Mutating a nanobody against Galdieria 5-hydroxyisourate hydrolase

A leucine on one strand of the target, 5-hydroxyisourate hydrolase from Galdieria, meets the framework, CDR1 and CDR3 of the starting nanobody all at once. Every structure described here, and every gain, loss or tie in binding, is computed rather than measured.

Target sequence: MTDTSGLSVHVIDSVCGTAAQGIRVSLYYKENTRDEKYSLMVEDETNADGRVDQLAPDGTLAPGTYKIRFHCLEYFSKQSMTCFYPFCDVVFSVGSYFSHFHIPLILSPFGYTTYKGV

Starting nanobody: EVQLVESGGGLVQPGGSLRLSCAASGYIIKFALLGWYRQAPGKGREFVAAIDRGGSTEYADSVKGRFTISRDNSKNTVYLQMNSLRAEDTAVYYCAAGPRRIEDMRYWGQGTQVTVSS

Predicted starting complex, target first:
């Protein structure tokens, strides 16, 4: 296991067009490809820039299937706002090649967009 | 769901030794901050020991040199080796785990009793 990957996230609050500070983000790893069970690995919160720069530091992600849970209802509720989604889950695969994965989320109470960032 | 289950408590004479174990499920402890806390009768819960994901340890002054925290990531388990036990070490011992930030121990076990008496 000489090549391992890392992970960062960035959340934009599209209601205000600003960084989403203080959203809780949970990273899960699929322990077995056949049983669909995910175990929690780490949790963190987005900083003032809406980022978790090292949700998984470079060199810490083995190949496999991962899930990021953005706790969006929790975030909007702290601002006395509704949210259609209790959370937003983003499932992605990590291959054998070293890479840093960046996952942006553009978030509103009634919709979100995510993609593999650069 | 995250569960932490402590074991290894019991009755021991002063000067004796015990090894506490804490097994985790639904949580991959490899990336966690892990700790042990204790609560004596009629007192508040106090910090005993912590170990971060990099293996750096911290101890309360009252236990330095006598207690050792360790982790076995392959068994998803954290340990507390307690040597040279004293009557004042009598308490319920709790395992705790948290995300990257040390102040946020989010997950707790139900505790195991350690009693040091003649």
């Amino acid at each position: 296991m000489t090549d391992t990957s890392g992970l960062s996230v960035h959340v934009i609050d599209s209601v205000c067009g600003t960084a989403a500070q203080g959203i809780r983000v949970s990273l899960y790893y699929k322990e077995n490809t056949r049983d669909e069970k995910y175990s929690l690995m780490v949790e963190d919160e987005t900083n003032a820039d809406g980022r978790v720069d090292q949700l998984a530091p470079d060199g810490t992600l083995a190949p496999g299937t991962y899930k990021i849970r953005f706790h969006c209802l929790e975030y909007f509720s702290k601002q006395s706002m509704t949210c259609f989604y209790p959370f937003c889950d983003v499932v992605f695969s990590v291959g054998s090649y070293f890479s840093h994965f960046h996952i942006p989320l553009i978030l509103s109470p009634f919709g979100y967009t995510t993609y593999k960032g650069v | 769901e995250v569960q932490l289950v402590e074991s290894g408590g019991g009755l021991v004479q002063p000067g004796g030794s015990l090894r506490l174990s804490c097994a985790a499920s639904g949580y991959i402890i490899k990336f966690a901050l892990l700790g042990w806390y204790r609560q004596a009768p009629g007192k508040g819960r106090e910090f005993v020991a912590a170990i971060d994901r990099g293996g750096s340890t911290e101890y309360a002054d009252s236990v330095k040199g006598r207690f050792t925290i360790s982790r076995d990531n392959s068994k998803n388990t954290v340990y507390l080796q307690m040597n040279s036990l004293r009557a004042e070490d009598t308490a319920v011992y709790y395992c705790a785990a948290g995300p990257r930030r040390i102040e946020d121990m989010r997950y707790w076990g139900q505790g195991t009793q350690v009693t040091v008496s003649s």

Residues are numbered sequentially along each chain, without an antibody numbering scheme. The leucine is the target's Leu40, in a strand running from Ser39 to Glu45 that passes from greasy side chains to acidic ones. The nanobody's Val2, Tyr27 and Tyr107 rest against Leu40, while its Gly26 and Ile28 hydrogen-bond to it, backbone to backbone. Its CDR3 faces the target's acidic Glu43 and Asp44. All mutations are in the nanobody, and each mutant is made from and compared with the running best, initially the starting design.

Mutant 1. Phe31Thr versus the running best: a large predicted advantage to the running best. Phe31, in CDR1, lies against the target's Met41 and Val42, and with threonine there the model finds no reliable binding mode. A small, partly polar side chain probably cannot cover this hydrophobic patch as the ring does.

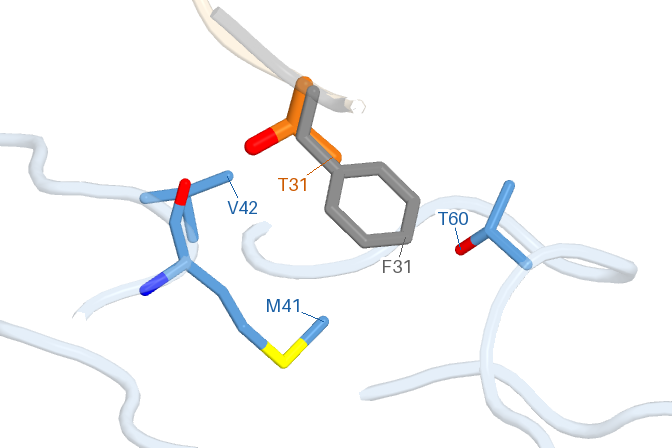
Phe31Thr, overlaid on the earlier pose near target Met41, Val42 and Thr60, with the old side chain gray, the new one orange and target residues blue. These views use one predicted model apiece and draw its polar contacts as dashes; the text counts only contacts that most of the models share.

Mutant 2. The expected effect of Phe31Glu/Arg100Ser on affinity is strongly detrimental. One mutation puts a charge where the ring meets the target's Met41 and Val42, and the other removes a CDR3 salt bridge to its Asp44. No convincing complex emerges. Mutant 1 suggests that losing the ring could suffice, but the two effects cannot be separated.

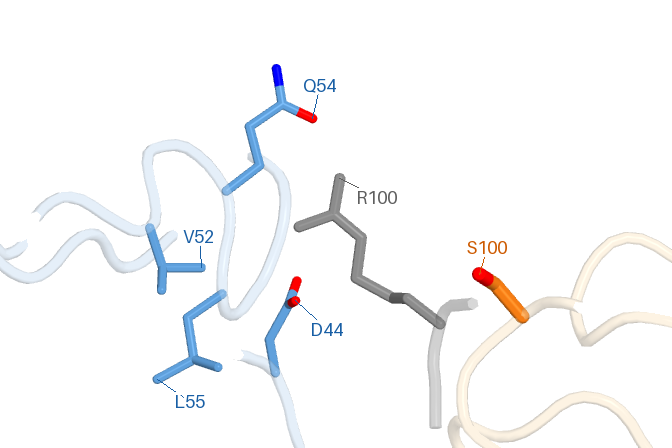
Arg100Ser, overlaid on the earlier pose, with target Asp44, Val52, Gln54 and Leu55.

Mutant 3. When Ile28Trp is introduced into the running best, predicted binding is weakened. Ile28, in CDR1, nestles against the target's Tyr29 and Ser39. Tryptophan keeps the Tyr29 contact and the backbone bond to Leu40, but trades Ser39 for Met41. The broad indole apparently fits less well than a compact, branched side chain.

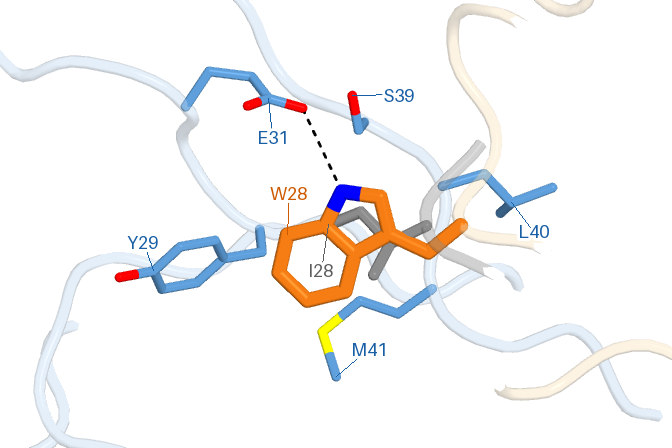
Ile28Trp with target Tyr29, Glu31, Ser39, Leu40 and Met41.

Mutant 4. Put simply, Tyr27Glu/Arg106Tyr is predicted to make the nanobody stick far less tightly. Tyr27 in CDR1 covers the target's Leu40, a job that a carboxylate suits poorly. Arg106 in CDR3 sits near the like-charged target Arg24 but forms a salt bridge with Glu43, so tyrosine gives up an attraction along with any repulsion. The mutant cannot be placed with confidence, and either mutation could be responsible.

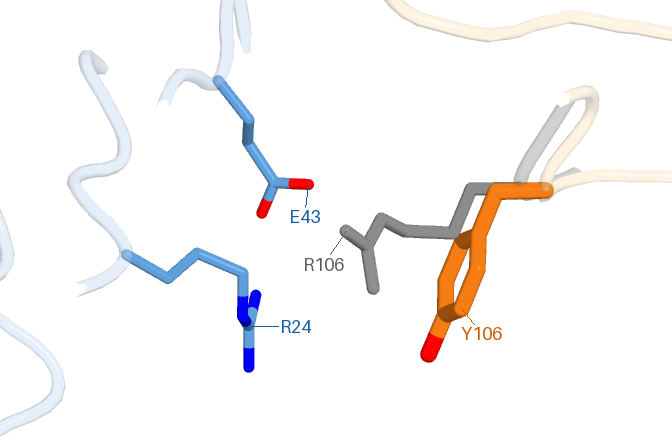
Arg106Tyr, overlaid on the earlier pose, with target Arg24 and Glu43.

Mutant 5. Computed binding after Pro99Ser improves. Pro99, in CDR3, touches the target's Glu43, whereas the serine makes no persistent contact in this model. Instead, the nanobody's Tyr107 now reaches Glu43. Releasing the backbone constraint of proline may let the loop settle more favorably. This mutant becomes the running best.

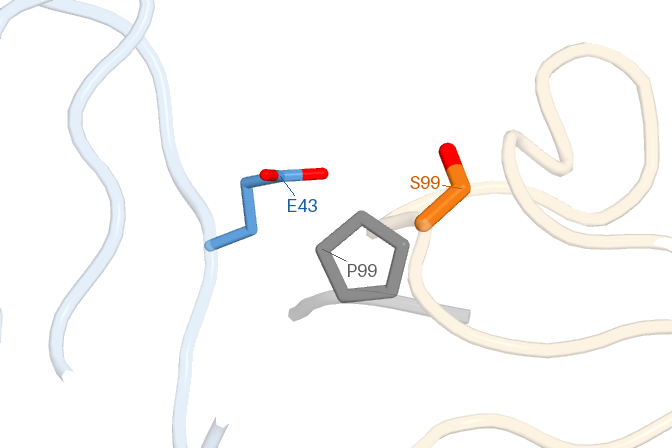
Pro99Ser with target Glu43.

Mutant 6. Lys30Arg versus the running best: a predicted tie. Neither side chain at this CDR1 position engages the target consistently, and the positive charge is conserved, so the interface has little to respond to. Lys30 stays.

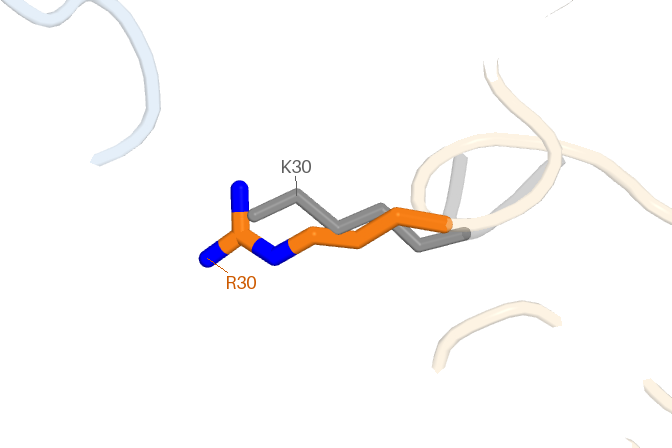
Lys30Arg, with no target residue close enough to be drawn.

Mutant 7. The modelled effect of Tyr27Trp on affinity is severely detrimental. The tyrosine's contact with the target's Leu40 gives way to a complex with no dependable arrangement. Aromatic character alone is evidently not enough. Position 27 lies between the two CDR1 residues that bond to the target's backbone, and a larger ring may disturb that pairing.

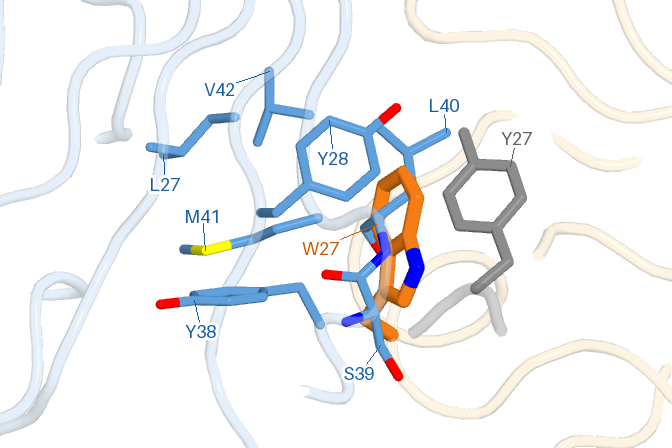
Tyr27Trp, overlaid on the earlier pose, with target residues including Tyr38, Ser39, Leu40 and Met41.

Mutant 8. When Ile28Ser is introduced, predicted binding is greatly weakened. In the running best, Ile28 lies against the target's Tyr29, Glu31 and Ser39 while its backbone bonds to Leu40. Serine could in principle keep that bond, yet no trustworthy pose is found. Together with mutant 3, this suggests that the position needs hydrophobic bulk of moderate size.

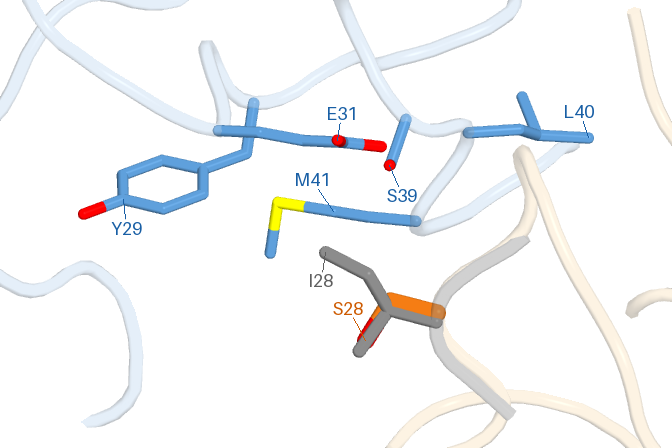
Ile28Ser with target Tyr29, Glu31, Ser39, Leu40 and Met41.

Mutant 9. Put simply, Gly54Glu/Gly98Arg is expected to make the nanobody stick more tightly. Neither position, in CDR2 and CDR3 respectively, holds a contact with the target before or after, but the pose shifts. The nanobody's Arg53 gains a salt bridge to the target's Asp58 and a hydrogen bond to the backbone of Pro57, and its Ser99 meets Val42. In exchange, Phe31 leaves the target's Thr60 and Arg100 loses its bridge to Asp44. Replacing flexible glycines may reshape the loops, though neither mutation can be credited alone. Both are carried forward.

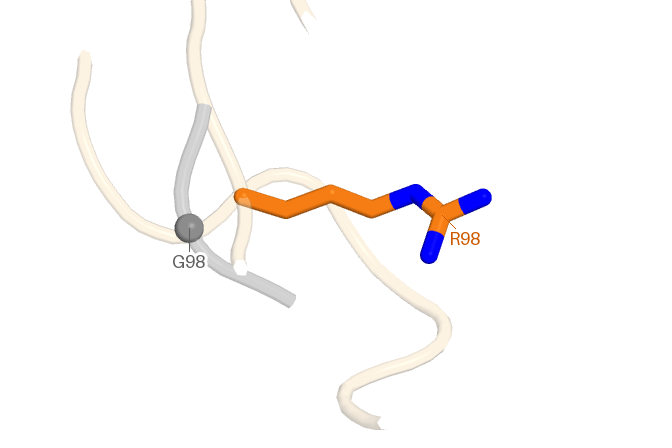
Gly98Arg, with no target residue near enough to appear.

Mutant 10. Modelled binding after Arg100Thr improves. Arg100 has had no regular partner since the shift, and threonine finds none either. Its neighbor Arg101, however, now lies against the target's Val42 and Leu55 and hydrogen-bonds to the Leu55 backbone. Removing a long, charged side chain next door plausibly lets Arg101 move in. This mutant becomes the running best.

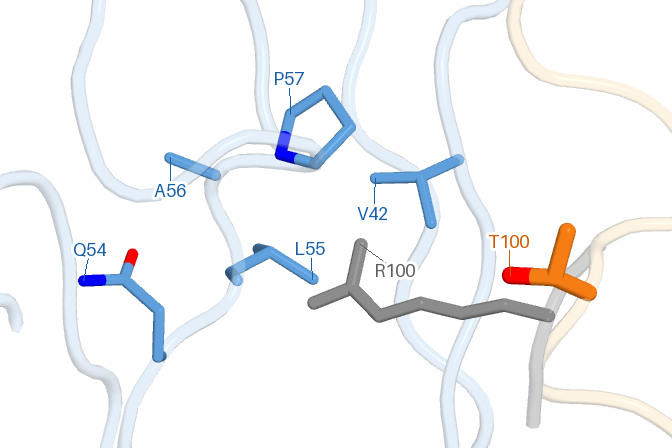
Arg100Thr with target Val42, Gln54, Leu55, Ala56 and Pro57.

Mutant 11. Phe31Asn versus the running best: a wide predicted margin for the running best. The ring now sits against the target's Met41 and Pro57, both nonpolar, and the asparagine mutant has no well-defined pose. As with threonine, a small polar group seems a poor substitute, even though the ring's partners have partly changed.

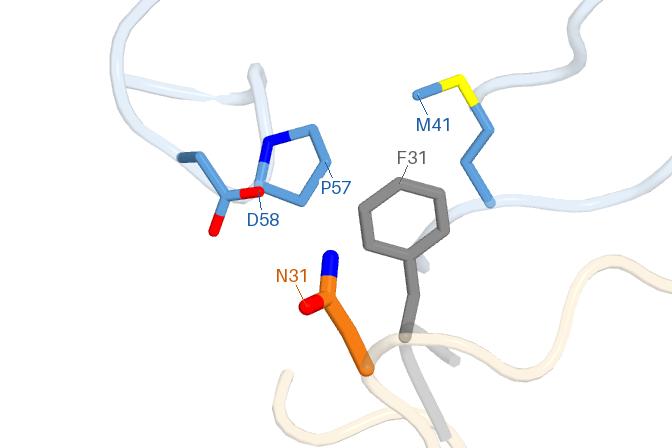
Phe31Asn, overlaid on the earlier pose, with target Met41, Pro57 and Asp58.

Mutant 12. The computed effect of Ser99Pro/Arg106Lys on affinity is heavily detrimental. In the running best, Ser99 both touches the target's Glu43 and hydrogen-bonds to its backbone. Proline, which has no hydrogen-bond donor, keeps only the touch. Lys106 preserves the Glu43 salt bridge but stops packing against the target's Arg24, while staying near its charge. Elsewhere Phe31 regains the target's Val42, but Arg53 loses Asp58, and Arg101 loses Val42 and its bond to Leu55. The harm from proline would agree with mutant 5, although lysine may share the blame.

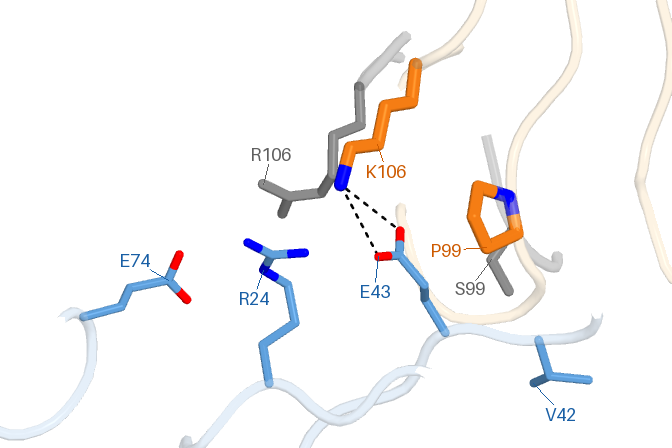
Ser99Pro/Arg106Lys with target Arg24, Val42, Glu43 and Glu74.

Mutant 13. When Arg101Tyr is introduced, binding is expected to weaken. Arg101 lies along the target's Val42, Asp44 and Leu55, forms a salt bridge with Asp44, and hydrogen-bonds to the backbone of the loop residues Gln54, Leu55 and Ala56. Tyrosine retains only the packing against Val42 and Asp44. A ring can supply surface, but presumably cannot replace a guanidinium group that offers both charge and several donors.

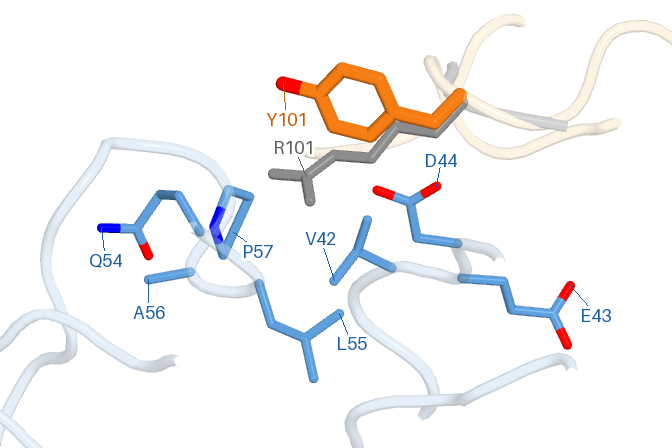
Arg101Tyr with target Val42, Asp44 and the Gln54 to Pro57 loop.

Mutant 14. Put simply, Gly26Gln/Arg101Val is predicted to loosen the nanobody's hold greatly. Glutamine adds a side chain where CDR1 bonds to the backbone of the target's Leu40. Valine is short and uncharged, unable to reproduce the arginine's links to the target's Asp44 and nearby loop. The model settles on no credible complex, and the cost of each mutation is unresolved.

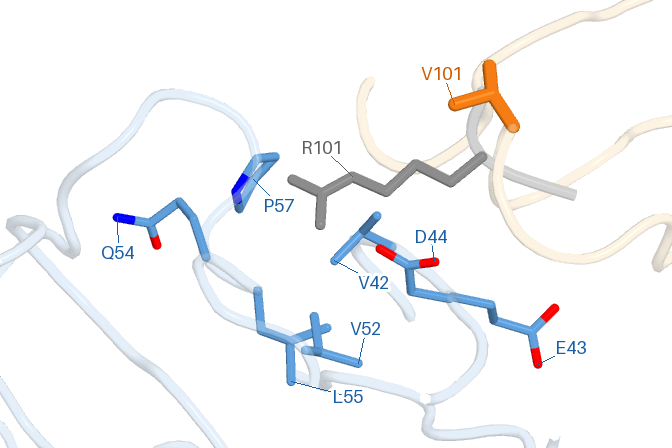
Arg101Val, overlaid on the earlier pose, with target residues including Val42, Asp44, Gln54 and Leu55.

Mutant 15. Predicted binding after Tyr107Thr deteriorates sharply. Tyr107, in CDR3, spans the target's Leu40 and Glu43, packing against both and hydrogen-bonding to the glutamate. With threonine the pose becomes uncertain. Threonine also has a hydroxyl, but probably lacks the reach and surface to serve both partners.

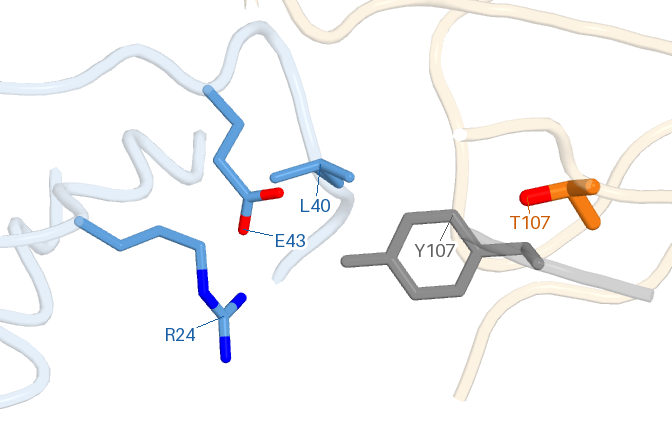
Tyr107Thr with target Arg24, Leu40 and Glu43.

Mutant 16. Phe31Glu/Ser99Arg versus the running best: a large computed advantage to the running best. Glutamate replaces the ring that covers the target's Met41 and Pro57, and a long arginine replaces the small serine bonded to the Glu43 backbone. No reliable docking results. Because every mutant lacking Phe31 has fared badly, this one says little about arginine at position 99.

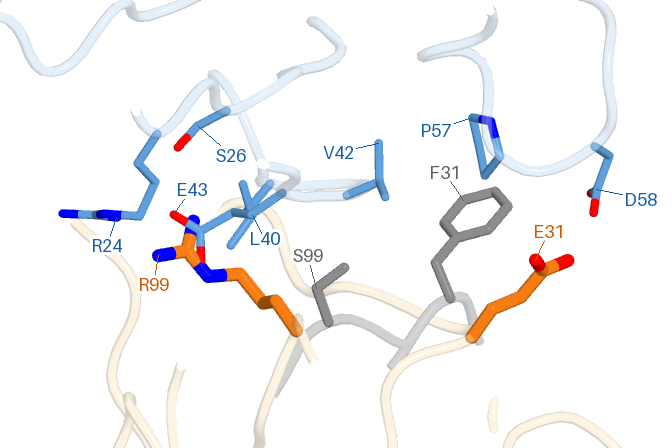
Phe31Glu/Ser99Arg, overlaid on the earlier pose, with target residues including Val42, Glu43, Pro57 and Asp58.

Mutant 17. The expected effect of Arg101Asn/Tyr107Leu on affinity is very detrimental. Asn101 touches and hydrogen-bonds to the target's Asp44, but the salt bridge and loop bonds are gone. Leu107 keeps neither of the tyrosine's partners, Leu40 and Glu43. The pose shifts, bringing the nanobody's Met105 against the target's Arg24 while Phe31 loses Pro57, Arg53 loses Asp58 and Ser99 stops packing on Glu43. Single mutations at both positions were costly, so both probably contribute.

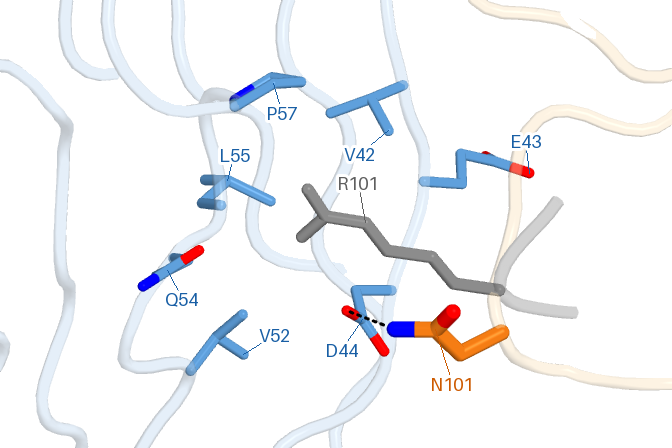
Arg101Asn with target residues including Val42, Asp44, Gln54 and Leu55.

Mutant 18. When Gly26Leu is introduced, modelled binding is drastically weakened. Gly26 contributes a backbone hydrogen bond to the target's Leu40, and the leucine mutant has no secure placement. Glycine may allow a close approach or a backbone conformation that larger residues cannot, which would also fit mutant 14.

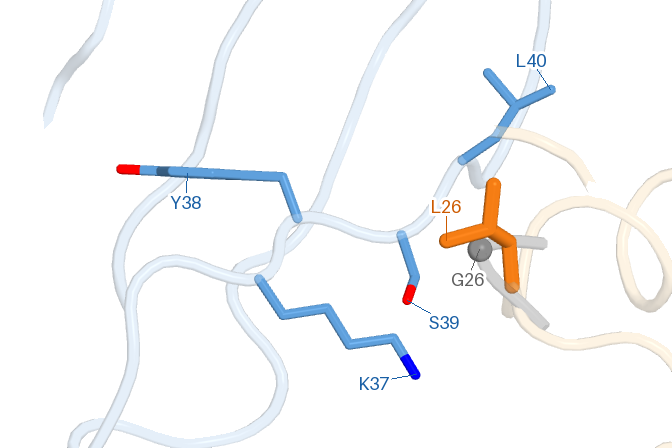
Gly26Leu, overlaid on the earlier pose, with target Lys37, Tyr38, Ser39 and Leu40.

The best design overall is mutant 10, which carries Gly54Glu/Gly98Arg/Pro99Ser/Arg100Thr. It is predicted to bind far better than the starting nanobody, with a confidently modelled interface.

Final nanobody: EVQLVESGGGLVQPGGSLRLSCAASGYIIKFALLGWYRQAPGKGREFVAAIDREGSTEYADSVKGRFTISRDNSKNTVYLQMNSLRAEDTAVYYCAARSTRIEDMRYWGQGTQVTVSS

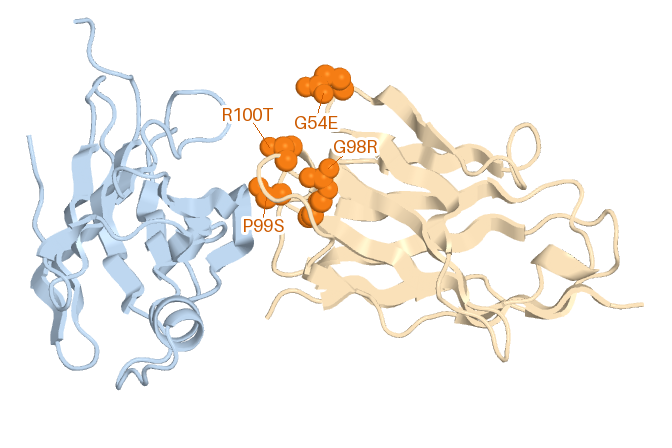
The whole final complex, with the target pale blue, the nanobody pale orange and the side chains that differ from the start as orange spheres.

The predictions favor a binder that pairs with the target's backbone at Leu40 and covers the greasy surface around it. In this nanobody that means glycine at 26, tyrosine rather than tryptophan at 27, a medium-sized hydrophobic residue at 28, and phenylalanine at 31 against the target's Met41 and Pro57. Tyrosine at 107 links Leu40 to Glu43.

On the acidic side, the predictions favor donors and well-placed positive charge. Arg101 joins the target's Asp44 to the backbone of its Gln54 to Ala56 loop, and serine is preferred to proline at 99. The nanobody's Arg53 and Arg106 pair with the target's Asp58 and Glu43, and its Ile102 rests on Glu43 and Asp44, though none of these was mutated alone. The computed gains all come from CDR2 and CDR3 mutations whose new side chains at first make no lasting contact, and which seem to help other residues reach the target. The changes to avoid, on these predictions, are added bulk at 26, 27 or 28, small polar residues at 28, 31 or 107, and loss of the arginine at 101.